Our target is a VRR-NUC domain-containing protein. The site combines helices and strands, with arginines and acidic side chains around a small hydrophobic patch.

The target sequence: MREREIEQKLKKETEKQRGMCFKFLSSVSGVPDRILLLPGGLVIFVELKKEGEKPRKLQEVQMRKIRELGFRVRVVDSEQGIQELMREIEDWKS

We start from this antibody Fv: VH: QVQLQQSDAELVKPGASVKISCKASGYTVTSSEMHWVKQKPEQGLEWIGYIILDSGETKYNEKFKGKATLTADKSSSTAYMQLNSLTSEDSAVYFCKMELSPYWGQGTTLTVSS VL: DIVMTQSQKFMSTSLGNRVSVTCKASQNIGNNLAWFQQKPGQSPKTLIYSATRRRSGVPDRFTGSGSGTDFTLTINNVQSEDLAEYFCQQSYGGTITFGGGTKLEIK

Predicted complex (target, then binder):
Amino acid sequence: MREREIEQKLKKETEKQRGMCFKFLSSVSGVPDRILLLPGGLVIFVELKKEGEKPRKLQEVQMRKIRELGFRVRVVDSEQGIQELMREIEDWKS
Amino acid sequence: QVQLQQSDAELVKPGASVKISCKASGYTVTSSEMHWVKQKPEQGLEWIGYIILDSGETKYNEKFKGKATLTADKSSSTAYMQLNSLTSEDSAVYFCKMELSPYWGQGTTLTVSS
Amino acid sequence: DIVMTQSQKFMSTSLGNRVSVTCKASQNIGNNLAWFQQKPGQSPKTLIYSATRRRSGVPDRFTGSGSGTDFTLTINNVQSEDLAEYFCQQSYGGTITFGGGTKLEIK
């Protein structure tokens, strides 16, 4: 699945959860490129990658910093990864 | 749903080390945080730290640095916690838990007896 | 470190009564508070997340309230199966600490 297709699928699935999925544009290198906002005040940053691709070192640094502030970060590189993330969100809300 | 299966209870002598495992099955977000928690009967719950299964990234409660070492085998979706230089204060039930999910492992009882 | 204090270690009540378990944070944590129930020999079970939001499948008689530093878990119409220990947990700022627990006993 191409990264664009993953982006569109992530947005659709987030909206099914009654959430919002925004593209996050930043001047800071390595920050995650999506923000999910879910009912209940849940905020999740998502780094999108091509299938099988790993985050770069700079991205790993920024993801660690974001987690250290208490925010959630996930890496998604497939439709299966989207489905697993939506299941995690459903389990949280349940 | 996610299921977390922990290794069996351990009885060990002071000064030894032990390695406790936690295997995740079902839908598992490998970039999510796998947390470890210590529970002593009259002393409640203490957070040890977390590991990201996918990357190996860890964060520790400062109290447990040097005592606990978290590792993971991404291919088997298994997290490990090694506890070193065991004393009677380490006798407890240890749980693993995925951050956002309500799922806890069943607990692993560690008894350190001299 | 953020200290979570549950001032009562034990509470006794009768079936059908209302009880309140309190939890105080050493600093403002917003709504980053969860309540857990733990029955003897079992793993903890999440009751409340985000201070006030009841997890699906948790009876309506469990209610979470509060924000900031003062939080309450209220159990209305206490049932025999509510005999358990109750813990609060904060997750503010990427760290986790737990309250000391409150054991609920039924007379």
């Amino acid at each position: 699945m191409r990264e664009r297709e993953i982006e569109q699928k992530l947005k659709k699935e987030t909206e099914k959860q009654r959430g919002m999925c925004f593209k996050f544009l930043s001047s800071v290198s390595g920050v995650p490129d999506r923000i999910l906002l879910l009912p209940g005040g849940l905020v999740i940053f998502v780094e999108l990658k091509k299938e099988g691709e790993k985050p770069r070192k700079l991205q790993e640094v920024q993801m660690r910093k974001i987690r250290e502030l208490g925010f959630r970060v996930r890496v998604v590189d497939s439709e299966q990864g989207i489905q697993e993330l939506m299941r995690e969100i459903e389990d949280w809300k349940s | 749903q996610v299921q977390l299966q922990q290794s069996d209870a351990e009885l060990v002598k002071p000064g030894a080390s032990v390695k406790i495992s936690c295997k995740a099955s079902g839908y598992t977000v490998t970039s999510s945080e796998m947390h470890w928690v210590k529970q002593k009967p009259e002393q409640g719950l203490e957070w040890i730290g977390y590991i990201i299964l996918d990357s190996g990234e860890t964060k520790y409660n400062e109290k447990f640095k040097g005592k606990a070492t978290l590792t993971a085998d991404k291919s088997s979706s298994t997290a490990y916690m090694q506890l070193n230089s065991l004393t009677s204060e380490d006798s407890a039930v240890y749980f693993c838990k995925m951050e956002l999910s309500p799922y806890w492992g069943q607990g692993t009882t560690l008894t350190v007896s001299s | 470190d953020i200290v979570m204090t549950q001032s009562q270690k034990f509470m006794s009540t009768s079936l059908g009564n209302r009880v309140s378990v309190t939890c105080k944070a050493s600093q403002n944590i917003g709504n980053n508070l969860a309540w857990f129930q733990q029955k003897p020999g079992q793993s903890p079970k999440t009751l409340i997340y985000s201070a006030t939001r009841r997890r699906s499948g948790v009876p309506d008689r469990f209610t979470g309230s509060g924000s900031g530093t003062d939080f309450t878990l209220t159990i209305n119409n206490v049932q025999s199966e509510d005999l358990a220990e109750y813990f609060c947990q904060q997750s503010y700022g990427g760290t986790i600490t737990f309250g000391g627990g409150t054991k609920l006993e039924i007379k």

All the structures and binding effects here are inferred by computation, not observed in experiments. Antibody residues carry H: or L: for the heavy or light chain, target residues have no prefix, and numbering runs sequentially along each chain. Each variant is compared with the template, our best design so far.

## Variant 1

We begin with H:V29F + H:P102R + L:R55A. H:Val29 rests against Glu84 and Glu88, H:Pro102 against Asp91, and L:Arg55 against Ser94. The modelled interaction gets much weaker. All three replacements merely graze the target, and H:Leu100 loses Leu42. The original shapes probably fit better, though we cannot single out one edit.

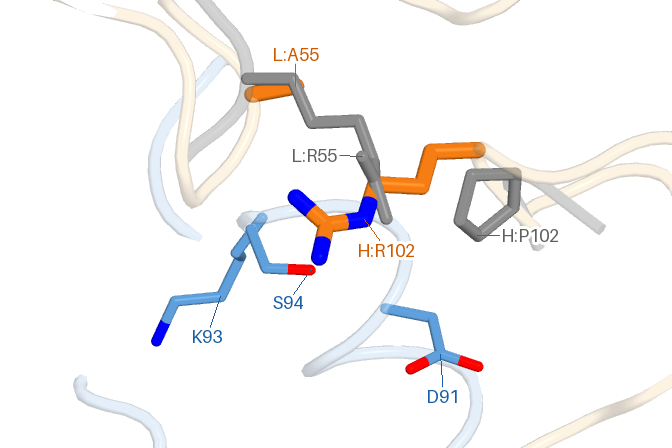
L:R55A and H:P102R near Asp91, Lys93 and Ser94, with old side chains gray, new ones orange and target residues blue. The close-ups each come from a single predicted structure, whose polar contacts are dashed; the text goes by what most predictions agree on, which may be fewer bonds.

## Variant 2

Next comes H:S31R + H:S32E + L:R53S. H:Ser31 hydrogen-bonds to the Val75 backbone, H:Ser32 bonds to Arg74 and Glu88, and L:Arg53 touches Gly40. This is a far poorer predicted binder, with no reliable placement. Putting arginine near Arg74 and glutamate near Glu88 plausibly brings both crowding and repulsion.

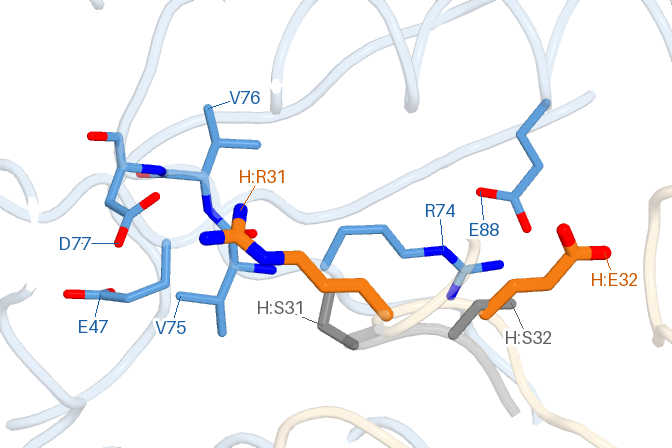
H:S31R and H:S32E laid onto the template's pose, near Arg74, Val75 and Glu88.

## Variant 3

Now take H:S31W + H:E33W + H:Y50I. H:Ser31 lies against Arg74 and Val75, while H:Glu33 contacts Arg67 and H:Tyr50 brushes it. The modelled interaction weakens sharply. The pose is too uncertain to read, but two tryptophans may be more than this surface can accommodate.

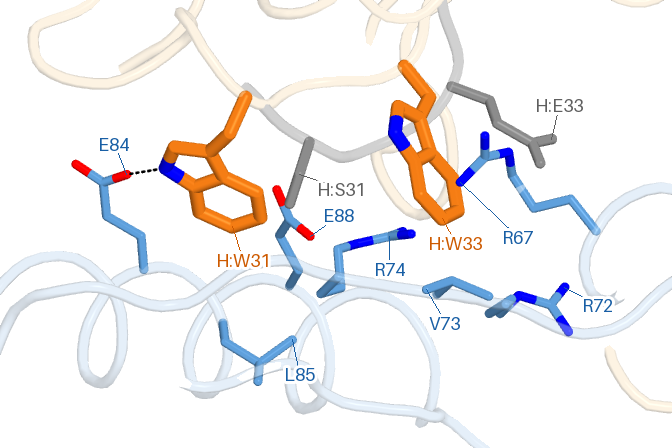
H:S31W and H:E33W with Arg67, Arg74 and Glu88.

## Variant 4

H:S32H + H:Y50H + H:E57Y replaces the serine bonded to Arg74 and Glu88, the tyrosine near Arg67, and a glutamate that touches Arg64 and forms a salt bridge with Arg67. We get a much poorer predicted binder. No dependable pose emerges, and losing the charge partner for Arg67 is one possible cause.

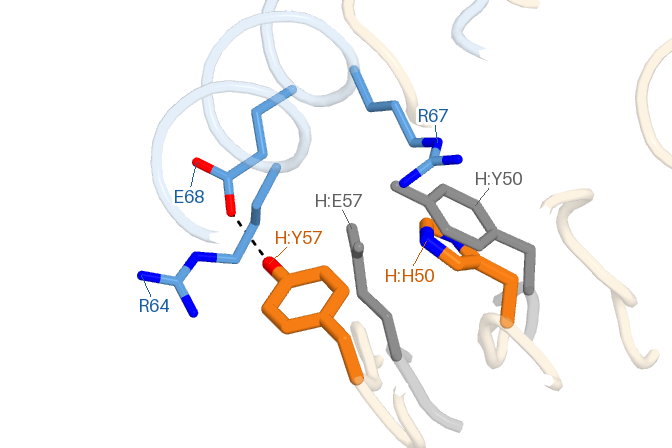
H:E57Y and H:Y50H beside Arg64, Arg67 and Glu68.

## Variant 5

Consider H:I52R + H:Y103H + L:G94N. H:Ile52 leans on Arg67, H:Tyr103 on Asp91, and L:Gly94 skims Arg67 through Gly70. The modelled interaction becomes far weaker. H:Arg52 gains a salt bridge to Glu60 but puts positive charge beside Arg67, and H:His103 hardly reaches Asp91. Those costs may outweigh the gains, which include L:Asn94 meeting Arg67 and Glu68.

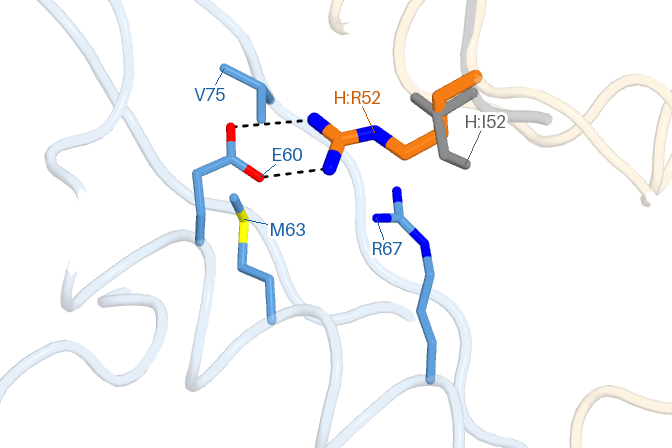
H:I52R among Glu60, Met63, Arg67 and Val75.

## Variant 6

In H:V29I + L:R55H + L:G93L, the outgoing valine contacts Glu84 and Glu88, the arginine contacts Ser94, and the glycine grazes Glu68 through Gly70. The result is a far poorer predicted binder. L:His55 bonds to the Asp91 backbone and L:Leu93 reaches Leu69, but H:Ile29 switches to Arg74 and H:Pro102 loses Asp91. That suggests a disturbed fit along the target's last helix.

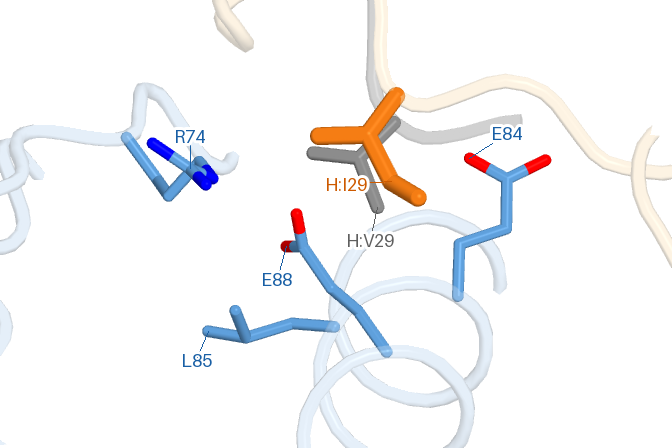
H:V29I with Arg74, Glu84, Leu85 and Glu88.

## Variant 7

We turn to H:Y103T + L:S50L + L:S56D. H:Tyr103 contacts Asp91, L:Ser50 just reaches Gly40 and Trp92, and L:Ser56 meets Ser94. The modelled interaction is essentially unchanged, so the template stays. L:Leu50 settles against Gly40 and Trp92, and L:Asp56 keeps Ser94, while H:Thr103 loses Asp91 and H:Tyr27 loses Glu84. Gains and losses may cancel.

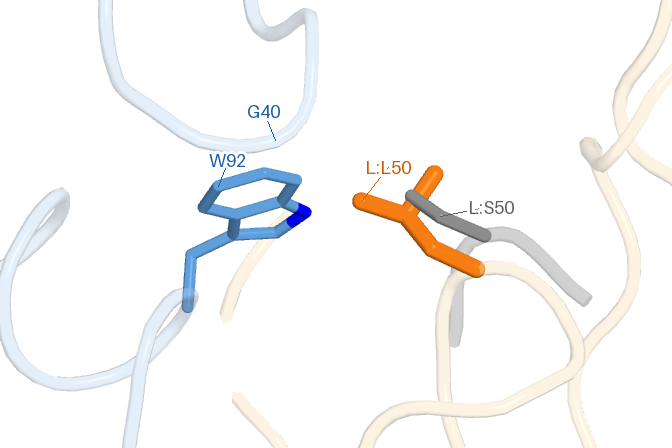
L:S50L beside Gly40 and Trp92.

## Variant 8

Here we have H:K59R + L:Y92I + L:G93L. H:Lys59 brushes Glu68, L:Tyr92 has no consistent partner, and L:Gly93 skims Glu68 through Gly70. The modelled interaction gets stronger, and this becomes the template. H:Arg59 lies against Glu68 and hydrogen-bonds to its backbone, L:Leu93 meets Leu69, and L:Ile92 stays unengaged. Arginine's several hydrogen-bond donors and the leucine pairing could both contribute.

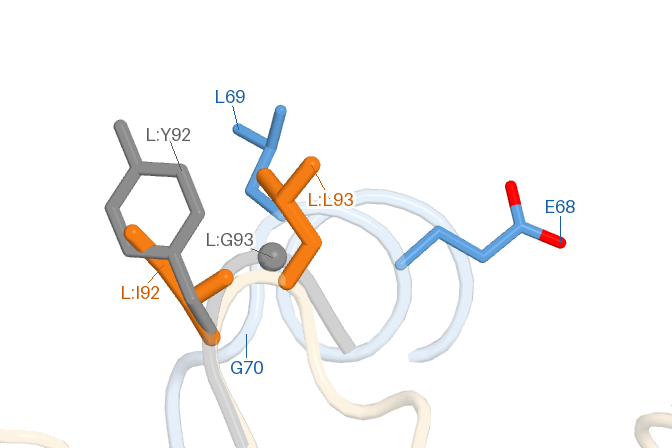
L:G93L and L:Y92I near Glu68, Leu69 and Gly70.

## Variant 9

H:S101A removes a hydroxyl from a CDR-H3 residue with no lasting target contact. It makes a better predicted binder, and we carry it forward. H:Ala101 only grazes Glu88 and Asp91, and H:Ser31 and H:Ser32 actually lose hydrogen bonds, so the contacts don't explain the gain. Perhaps a small nonpolar residue suits the loop's shape.

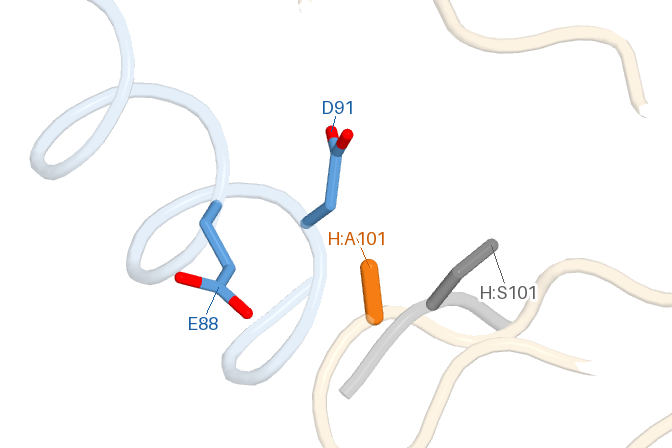
H:S101A beside Glu88 and Asp91.

## Variant 10

L:S91A makes the same substitution in CDR-L3, again at a serine without a steady partner. The modelled interaction stays about level, and the template is unchanged. The alanine is likewise unengaged, and L:Leu93 loses its fit against Leu69, suggesting that this contact is dispensable.

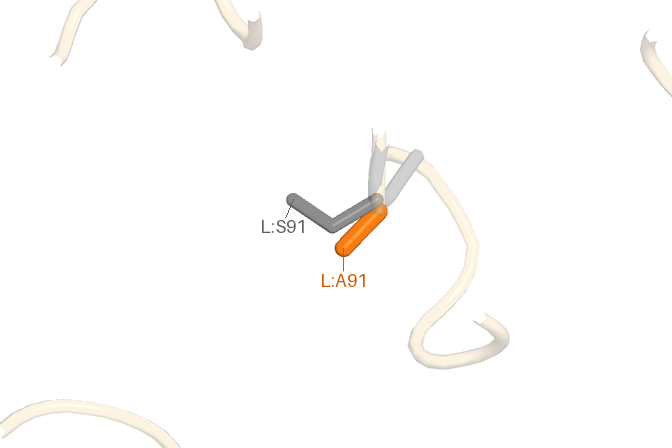
L:S91A, with no target residue close enough to draw.

## Variant 11

Now for H:D54S + L:Y49E + L:S91A. H:Asp54 brushes Val75, the framework residue L:Tyr49 rests on Trp92 and bonds to the Lys93 backbone, and L:Ser91 has no regular contact. This is a better predicted binder and our new template.

L:Glu49 hydrogen-bonds to Trp92, while L:Arg53 now lies against Trp92 and bonds to its backbone and that of Lys93. H:Ser54 and L:Ala91 stay clear, and L:Leu93 again loosens from Leu69. A richer polar network at the target's C-terminus may be responsible, although we cannot separate this from removing H:Asp54.

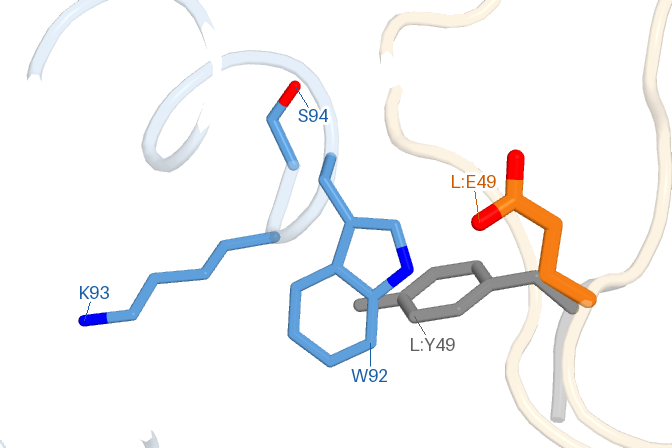
L:Y49E with Trp92, Lys93 and Ser94.

## Variant 12

Next is H:R59K + H:P102R + L:L93G. H:Arg59 bonds to the backbones of Arg67 and Glu68, H:Pro102 sits against Asp91, and L:Leu93 skims Arg67 through Gly70. The modelled interaction gets much weaker. H:Lys59 loses the backbone bonds, and although H:Arg102 bonds to Ser94, H:Leu100 parts from Leu42. Both variants with H:P102R lose that contact, so proline may help position CDR-H3.

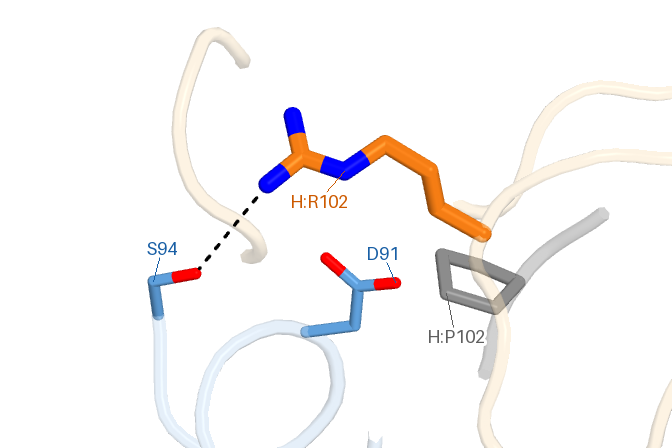
H:P102R near Asp91 and Ser94.

## Variant 13

H:A101Y puts an aromatic ring where alanine lightly touches Glu88 and Asp91. That alone gives a far poorer predicted binder. The tyrosine presses against both residues, but H:Tyr27 loses its packing against them and H:Pro102 loses Asp91. The ring apparently gains its contacts by displacing its neighbours.

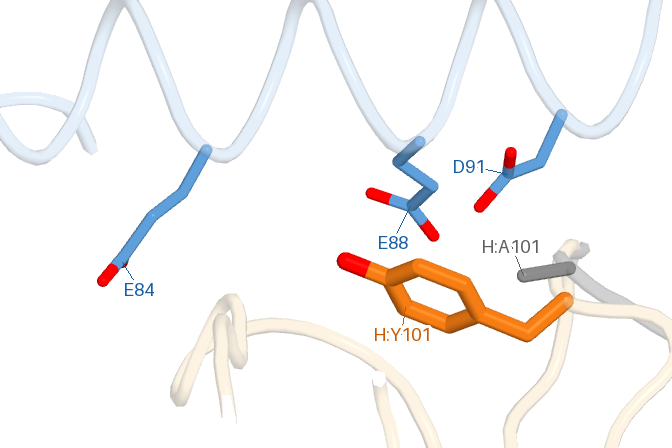
H:A101Y with Glu84, Glu88 and Asp91.

## Variant 14

Take H:Y27H + H:I52Q + L:I92L. H:Tyr27 spans Glu84, Arg87, Glu88 and Asp91, hydrogen-bonding to the last; H:Ile52 contacts Arg67; L:Ile92 grazes Leu69 and Gly70. The modelled interaction weakens greatly. H:His27 retains only Arg87, and H:Val29 loses both its glutamates. New hydrogen bonds from H:Gln52 to Arg67 and Val75 seem unable to repay the lost packing along the helix.

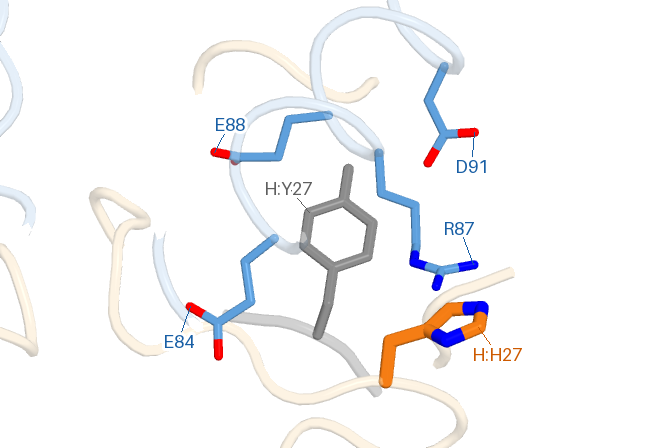
H:Y27H alongside Glu84, Arg87, Glu88 and Asp91.

## Variant 15

H:Y50T shortens a CDR-H2 residue that brushes Arg67. We get a much poorer predicted binder. The threonine has no stable target contact, and despite new polar bonds elsewhere, H:Tyr27 loses Asp91 and H:Val29 loses Glu88. Such distant changes suggest that the tyrosine supports the shape of the antibody's binding surface.

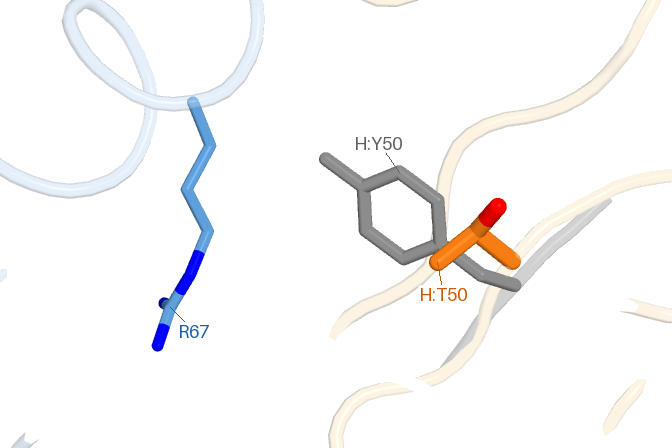
H:Y50T near Arg67.

## Variant 16

H:Y27F + H:L100F + H:A101I changes the tyrosine bonded to Asp91, the leucine nestled among Leu42, Arg72, Glu88 and Trp92, and the alanine grazing Glu88 and Asp91. The modelled interaction is far weaker. H:Phe100 adds Ile44 and Arg74, but H:Phe27 only skims Glu84, H:Ile101 finds no partner, and H:Val29 loses its glutamates. The missing hydroxyl and the extra CDR-H3 bulk are both plausible causes.

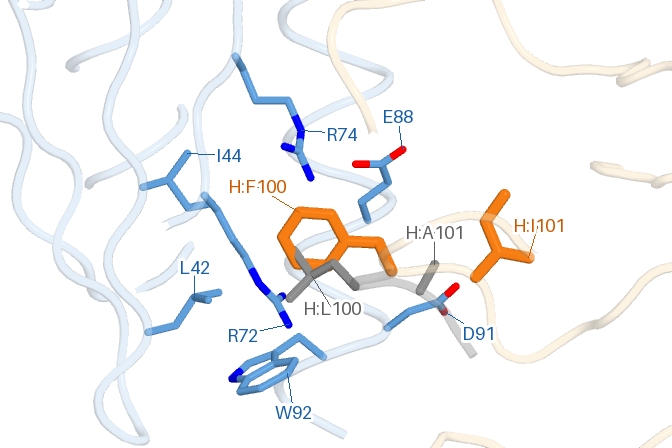
H:L100F and H:A101I with Leu42, Ile44, Arg72, Glu88 and Trp92.

## Variant 17

In H:V29H + H:Y50D + H:R59A, the original valine contacts Glu84 and Glu88, the tyrosine brushes Arg67, and the arginine holds the Arg67 and Glu68 backbones. This variant is a far poorer predicted binder. It cannot be placed with confidence, so we can only suspect a combined loss of packing, support and hydrogen bonds.

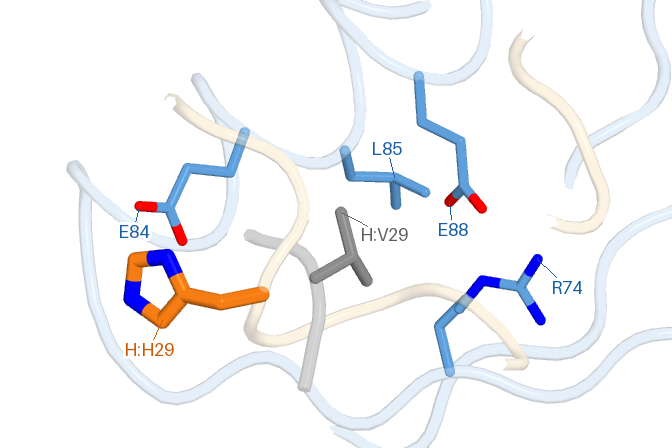
H:V29H laid onto the template's pose, near Arg74, Glu84, Leu85 and Glu88.

## What this target wants

The best design is variant 11, a far better predicted binder than our starting point. It carries H:D54S + H:K59R + H:S101A + L:Y49E + L:S91A + L:Y92I + L:G93L.

Its sequence: VH: QVQLQQSDAELVKPGASVKISCKASGYTVTSSEMHWVKQKPEQGLEWIGYIILSSGETRYNEKFKGKATLTADKSSSTAYMQLNSLTSEDSAVYFCKMELAPYWGQGTTLTVSS VL: DIVMTQSQKFMSTSLGNRVSVTCKASQNIGNNLAWFQQKPGQSPKTLIESATRRRSGVPDRFTGSGSGTDFTLTINNVQSEDLAEYFCQQAILGTITFGGGTKLEIK

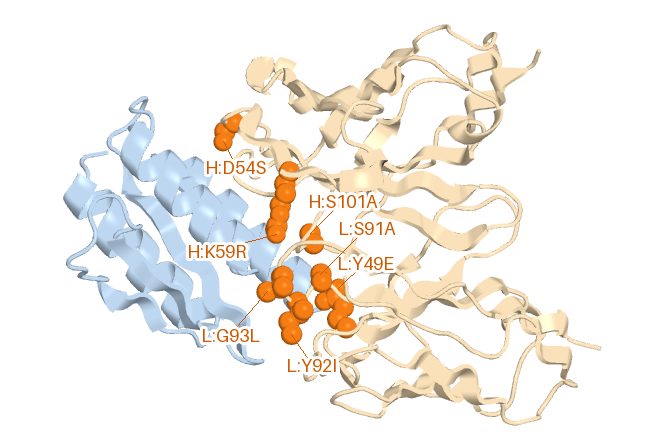
The final complex, with the target pale blue, the binder pale orange and side chains that differ from the start as orange spheres.

Along the target's last helix, the predictions favor a close fit from aromatic, hydrogen-bonding H:Tyr27, compact H:Val29 and rigid H:Pro102, with H:Leu100 on the hydrophobic patch at Leu42 and Trp92. Acidic side chains answer the target's arginines, H:Glu57 pairing with Arg67 and the untested H:Glu99 with Arg72 and Arg74. Small H:Ser31 and H:Ser32 lie against Arg74, and nonpolar H:Ile52 against Arg67.

The predictions also favor designs with hydrogen bonds at the edges of the site: H:Arg59 reaches the backbone around Glu68, while L:Glu49, L:Arg53 and L:Arg55 engage the C-terminus. Most of this evidence comes from grouped edits. The clearest individual preferences are for a small H:Ala101 and a large aromatic H:Tyr50, though both scarcely touch the target.

The same predictions argue against bulk at the CDR-H1 serines or H:Ala101, positive charge in place of H:Ile52, and new contacts that come at the expense of the fit from Glu84 to Asp91.